Mutational analysis of a minibinder against a clostridial DUF370 protein

The site on this target, a DUF370 domain-containing protein from a Clostridia bacterium, poses a mixed chemical problem. Its strands offer backbone groups that need hydrogen-bond partners, its helices and strands carry nonpolar side chains that need covering, and charged residues lie among them. The binder is a 94-residue miniprotein.

Target sequence: MYLHIGNDESIPLREIIAIIDLDTVASSLPVQELLDIAQRNGKLVSPVGGSKPKSCIITDQKYYLSTISALTLARRVKQWGMDEEVFA

Starting binder sequence: QNLPPIIIGGKERFKEQAKKFKKIIDKFEDDSEAFKEYVKERLKELGGDNSGFEKLIDELPDVKEIKAILEKFKPRNAFYVMLILQPLFLLPNQ

Predicted structure:
Amino acid sequence: MYLHIGNDESIPLREIIAIIDLDTVASSLPVQELLDIAQRNGKLVSPVGGSKPKSCIITDQKYYLSTISALTLARRVKQWGMDEEVFA
Amino acid sequence: QNLPPIIIGGKERFKEQAKKFKKIIDKFEDDSEAFKEYVKERLKELGGDNSGFEKLIDELPDVKEIKAILEKFKPRNAFYVMLILQPLFLLPNQ
């Protein structure tokens, strides 16, 4: 079972720890610092063409930026179930 | 507003990641300063200027409280702690 996140990139659902909504949190210091650390270490996968990302998908190995919104990705992975309470 | 972002994840995957952090933290027992220094030293291995992130590490609660936050699975608090500690897993393994 895979989540399509754009740019021909698909992530196995089992690897996904969290999906961050960048529209509401992009200016947050912890998020900015985390993305910078991942980028400097070759662990940040960015959208092709420099499009503004709307979400960040955290896995064990890499962080993935996507132009698809966190809400849209959440609808695609409804079977994640109980963490919808965290989305408030 | 310091409320967490919209966080979407699987409960089992979230628990698995929290267990990995707890396993690391347990090595430091009650020694919060040793744990925080360990995390800062691991960040230096990632390179760059991490002074802003190191302040976030210093602001973390004591190791006993961090473990309680991760065990109770209060997603907002647990996610914030996990976000700050996440760089530990970006390091290349030996």

All structures and outcomes are computed from predicted complexes, and none is measured. Each trial mutates the baseline, meaning the best design so far, and is compared with it.

Trial 1 sets the P5I and G47E variant against the starting design, and its predicted binding is indistinguishable. Both are loop positions. P5 rests on target V25, whereas I5 lies against target F87 and pairs with its backbone. E47 keeps the backbone hydrogen bond to target R40 and adds one to N41. The added bonds bring no net benefit, and the baseline stays.

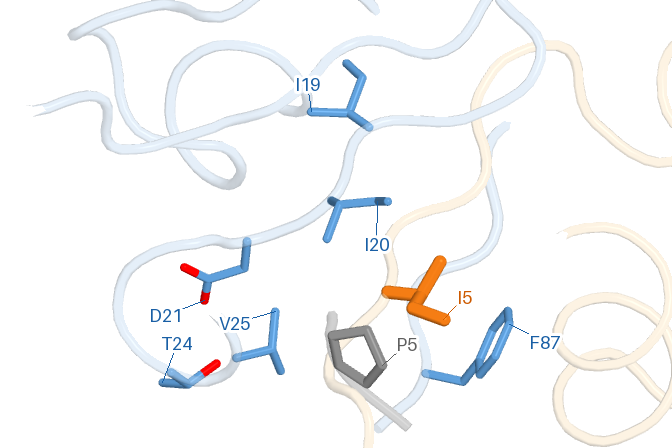
P5I near target T24, V25 and F87, with the old side chain in gray, the new one in orange and target residues in blue. Each close-up shows one of several predicted models, with close polar atoms joined by dashes; the text follows the consensus of the predictions, so the two can differ.

In trial 2, I8L appears inconsequential for predicted binding. In the binder's strand, I8 pairs with the backbone of target I19 and packs against I19 and A74, while L8 only grazes the target. The contacts do not explain why this loss is tolerated. I8 is retained.

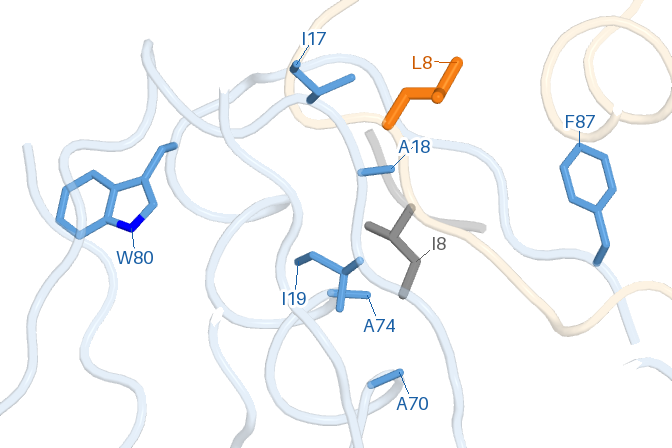
I8L with target I19, A70 and A74.

Trial 3 evaluates L46V with Q86D, and the computed verdict is neutral. The helical L46 covers target I37 and N41, but the shorter V46 leans on R40, and binder L43 picks up I37. In another helix, D86 replaces the packing of Q86 on target L34 and Y63 with a hydrogen bond to Y63. These exchanges may balance out, and neither is kept.

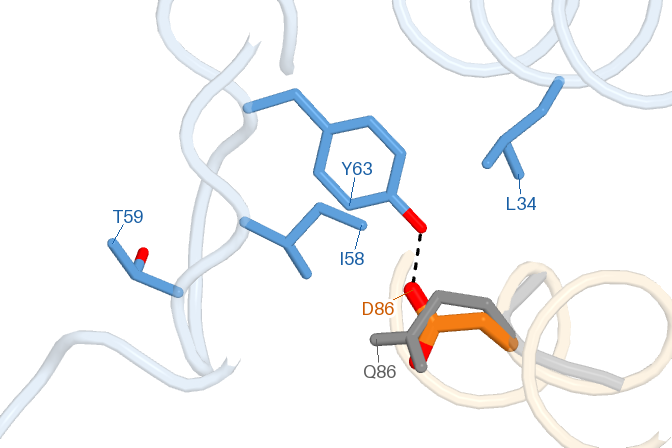
Q86D with target L34 and Y63.

In trial 4, the predicted effect of G9V on binding is favorable. Like the glycine, V9 barely reaches target I17, A18 and D83, although nearby binder residues K11 and R13 gain packing on target E85 and E15. Valine favors an extended backbone far more than glycine does, so it may act by steadying the strand. G9V enters the baseline.

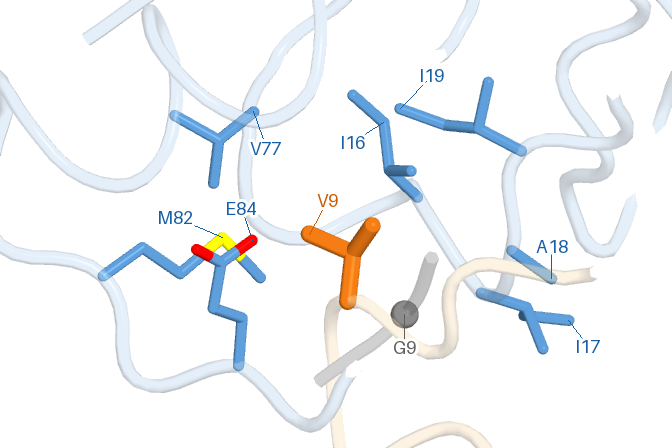
G9V with target I17, A18 and E84.

Trial 5, R13K, probably gives a worse binder in the prediction. From the first helix, R13 hydrogen-bonds to the backbone of target R14 and lies along R14, E15 and I17. K13 contacts I16 and I17 and forms a salt bridge with D60. That ion pair apparently cannot replace the arginine's hold on the backbone, so R13 stays.

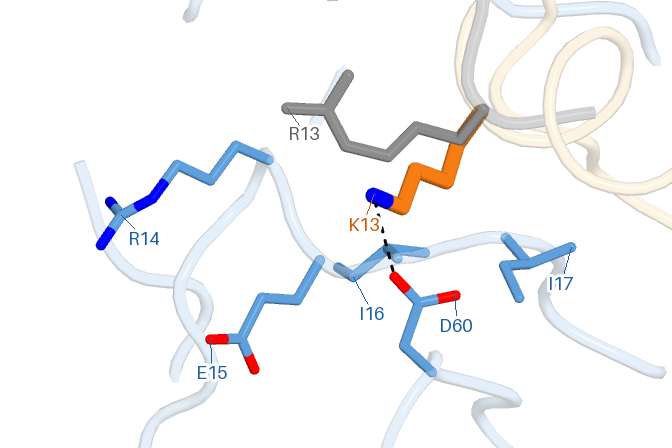
R13K with target R14, E15, I17 and D60.

Trial 6 compares V9I with the baseline and finds no difference in modelled binding. I9 pairs with the backbone of target E85 and packs on F87, while binder P4 and R13 lose contacts with target V25 and E15. Both residues are beta-branched and may support the strand equally. Valine remains.

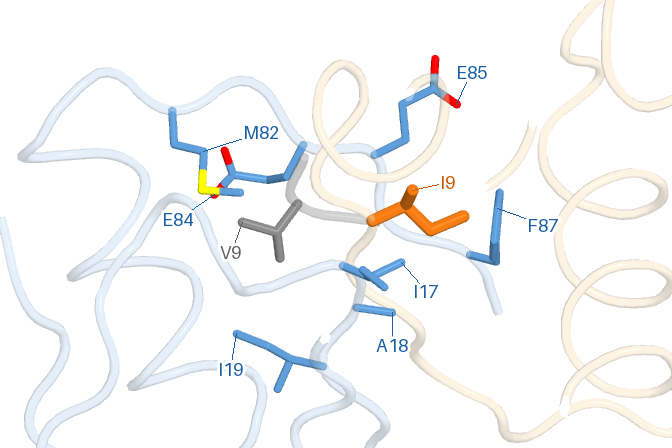
V9I with target E85 and F87.

In trial 7, K20R seems unfavorable to predicted binding. K20, in the first helix, is now only marginally in contact with target D60. R20 makes a salt bridge to it, but binder R13 loses its packing on target R14. Disturbing R13 may cost more than an exposed ion pair returns, and the mutation is dropped.

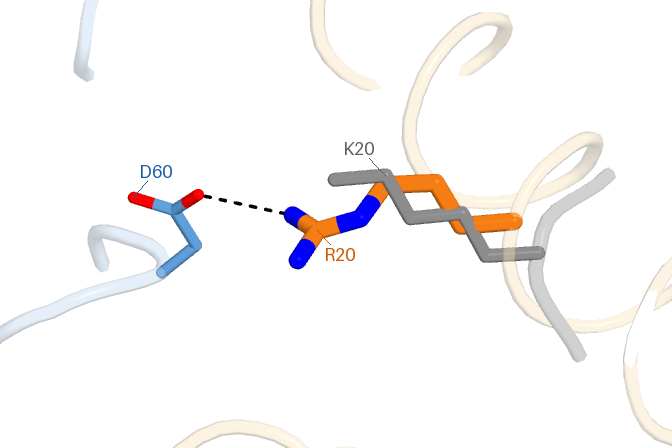
K20R with target D60.

Trial 8 tests F14I with L46I, for a computed loss. I14, in the first helix, settles on target I17, which F14 hardly reaches. I46 gives up target I37 and N41 for R40, and binder F79 shifts from target I20 to I17 and I58. L46V made the same exchange in a neutral pair, so that change alone is not a sufficient explanation. The baseline is unchanged.

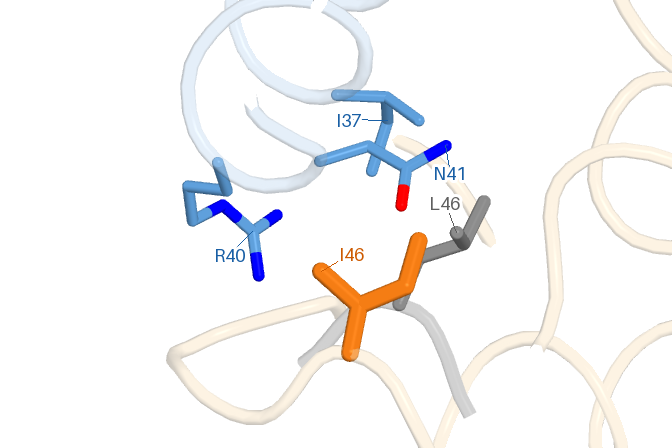
L46I with target I37, R40 and N41.

In trial 9, Y80L has a detrimental effect on predicted binding. The helical Y80 packs against target P30, whereas L80 makes no lasting contact. Aromatic rings stack well on proline, and leucine probably lacks the reach and flat face to substitute. Y80 is kept.

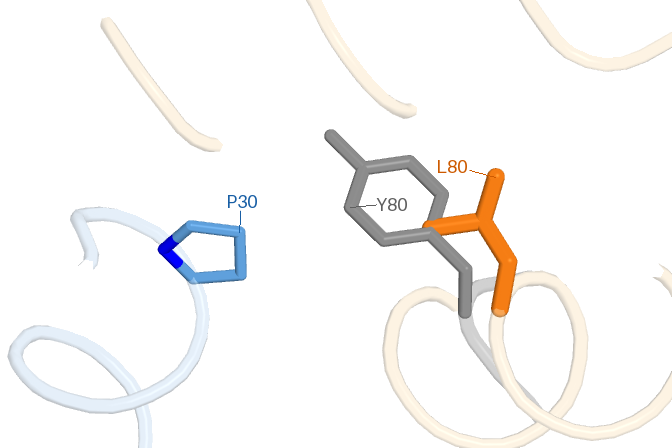
Y80L with target P30.

Trial 10, G10F, is expected to give a better binder. G10, in the strand, only brushes the target. F10 packs among target I16, I17, A18, I19, V77, M82 and E84, and its backbone pairs with I17. The ring appears to fill a largely nonpolar pocket that glycine leaves empty. G10F joins G9V in the baseline.

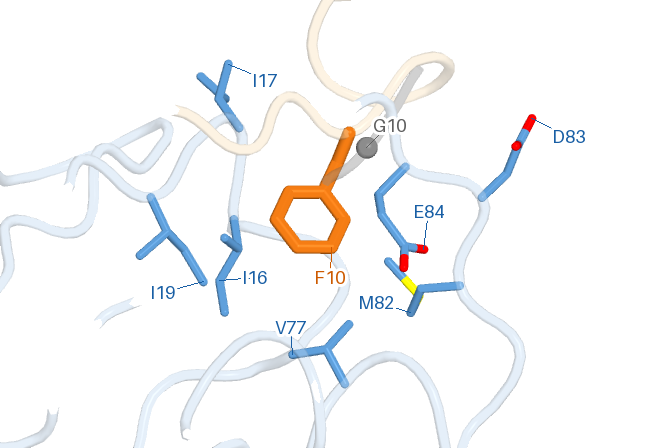
G10F with target I16, I19, V77 and M82.

Trial 11 sets F53E against this baseline, and its predicted binding is inferior. The helical F53 covers target P30, E33 and L34. E53 touches I37 but brings a negative charge close to E33. Lost nonpolar cover and charge repulsion probably both contribute, and F53 stays.

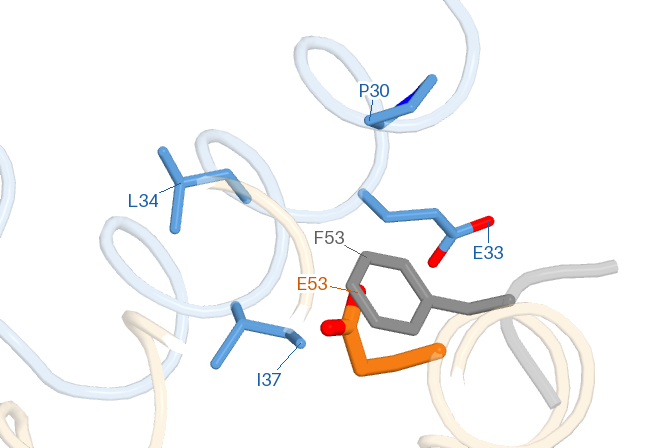
F53E with target P30, E33, L34 and I37.

In trial 12, V9L seems to make no difference to modelled binding. In the current baseline V9 pairs with the backbone of target E85 and packs on F87, and L9 does the same. Beta-branching therefore looks unnecessary, and having an aliphatic side chain in place of glycine may be what counts. V9 is retained.

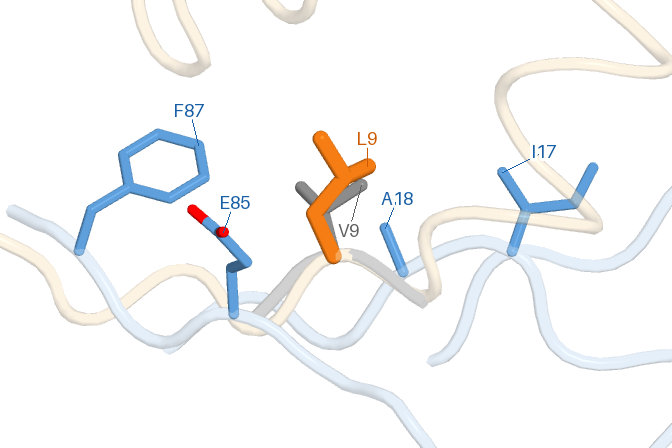
V9L with target E85 and F87.

Trial 13 revisits V9I, now beside F10, and the computed verdict is neutral. I9 preserves the contacts with target E85 and F87, while binder F10 loses its touch on target A18. The extra carbon seems to add nothing, and the baseline stands.

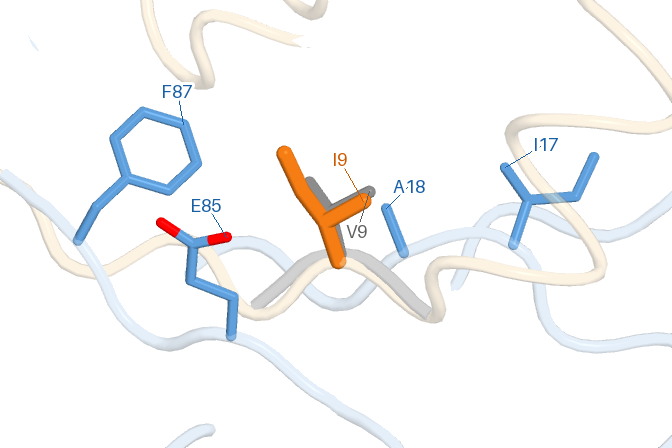
V9I with target A18, E85 and F87.

In trial 14, F10W with Q86N has a strongly detrimental effect on predicted binding. W10 stays in the pocket and keeps its backbone bond, but no longer packs on target I17 or E84. N86 retains the hydrogen bond to target Y63 while losing the packing on L34 and Y63. A similar shortening, Q86D, was tolerated in trial 3, which hints that the indole fits poorly, although neither mutation is tested alone. Both are discarded.

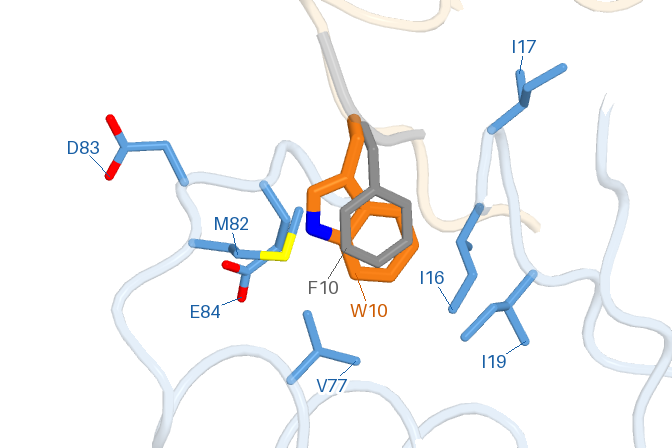
F10W with target I16, I19, V77 and M82.

Trial 15, P5G with P75E, is predicted to give a far better binder. Both prolines lie in loops, with P5 against target L71 and V86 and P75 against E85 and F87. Their replacements scarcely touch the target. However, binder L3 gains packing on target V25, and I6 gains packing on D21 and a backbone hydrogen bond to T24. Removing the rigid rings may let the neighboring chain seat better, but the credit cannot be divided. Both mutations are carried forward.

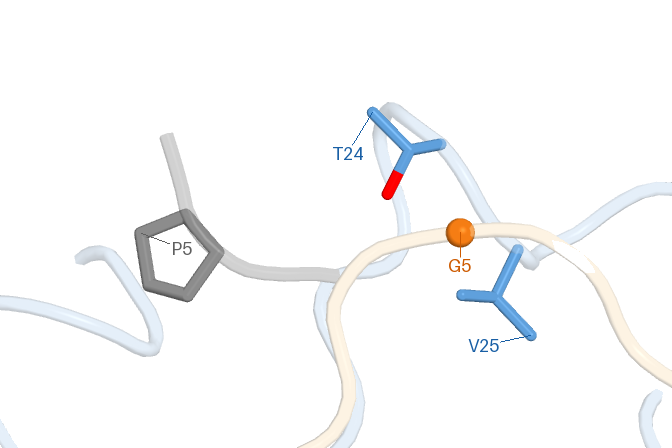
P5G with target T24 and V25, the old binder laid onto the new pose.

Trial 16 compares the L43F and G47W variant with the new baseline, and its modelled binding is far inferior. The helical F43 reaches target I37, which L43 barely does. W47 packs on target I37, N41 and K43 but loses the backbone bond to R40 that both glycine and glutamate make. Farther away, binder K11 loses its salt bridge to target D83. The added bulk may displace the binder, and neither mutation is kept.

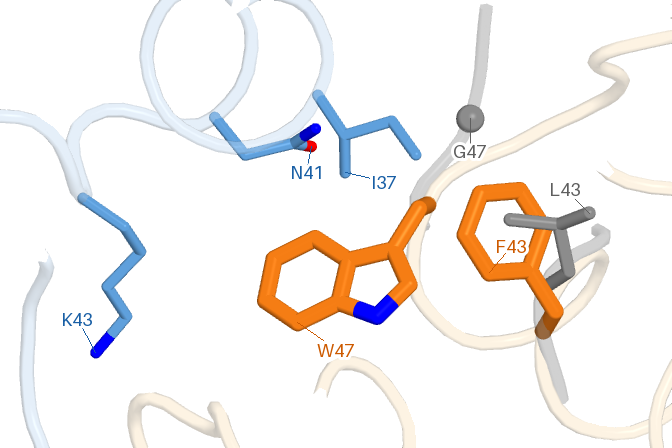
G47W and L43F with target I37, N41 and K43, the old binder laid onto the new pose.

In trial 17, G5Y with F73Y appears very unfavorable to predicted binding. Unlike G5, Y5 packs on target T24, V25 and L29 and pairs with the backbone of A88. Loop position 73 barely meets the target with either ring. Binder L3, I6 and I8 lose contacts with target V25, A88 and V86, respectively, so Y5 may gain its contacts at its neighbors' expense, though F73Y could also contribute. The baseline is retained.

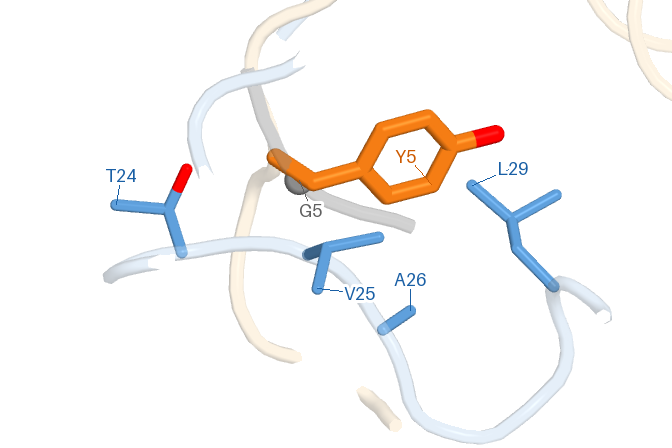
G5Y with target T24, V25 and L29.

Trial 18 evaluates F53M with E75V, and the computed verdict is a loss. M53 keeps target E33 and L34 but trades P30 for I37, and V75 packs on target F87, which E75 only skims. The bonds from binder K11 to target D83 and from Q86 to target Y63 are also lost. As with F53E, uncovering P30 may matter, but the pair does not isolate it. Neither is adopted.

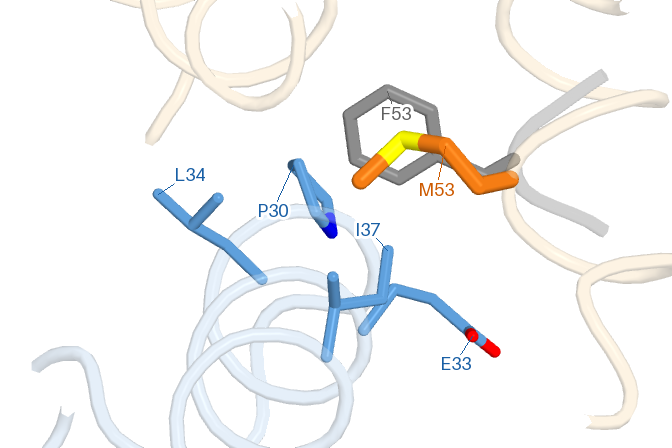
F53M with target P30, E33, L34 and I37.

The best design is that of trial 15, which carries P5G, G9V, G10F and P75E. Its interface is predicted with confidence, and its computed binding is far better than that of the starting design.

Final binder sequence: QNLPGIIIVFKERFKEQAKKFKKIIDKFEDDSEAFKEYVKERLKELGGDNSGFEKLIDELPDVKEIKAILEKFKERNAFYVMLILQPLFLLPNQ

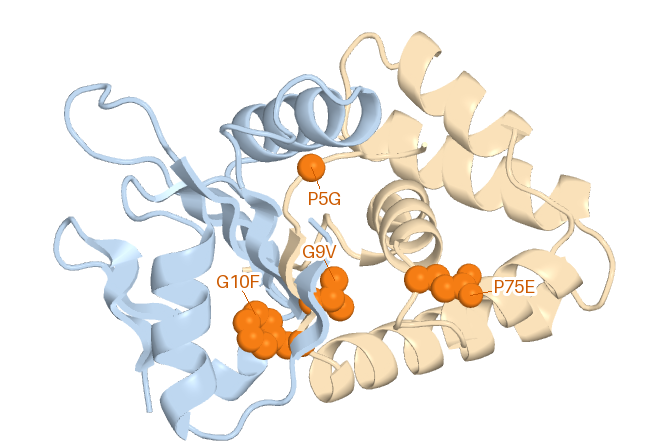
The final complex, with the target in pale blue, the binder in pale orange and side chains that differ from the start as orange spheres.

The predictions favor a binder whose residues 6 to 10 pair with target backbone on both sides, with I17, I19 and D21 on one and E85 and F87 on the other. Position 9 accepts valine, isoleucine or leucine, and position 10 is best served by phenylalanine in the pocket lined by target I16, I19, V77 and M82. Binder K11 pairs with target D83, and arginine is preferred at 13, where it reaches the backbone of target R14. On the helical side, the predictions favor aromatic rings at binder positions 53 and 80 over target P30, with L46, L83 and L90 covering target L34, I37 and Y63. Glycine at 5 and glutamate at 75 are favored as a pair.

The predictions disfavor an acidic side chain beside target E33, and substitutions at binder positions 13 and 20 bring losses despite forming salt bridges to target D60. Tyrosine at binder position 5 and tryptophan at 10 or 47 also warrant caution, though each was tried only alongside another mutation. Added contacts alone are a poor guide to predicted binding, especially when the surrounding residues lose theirs.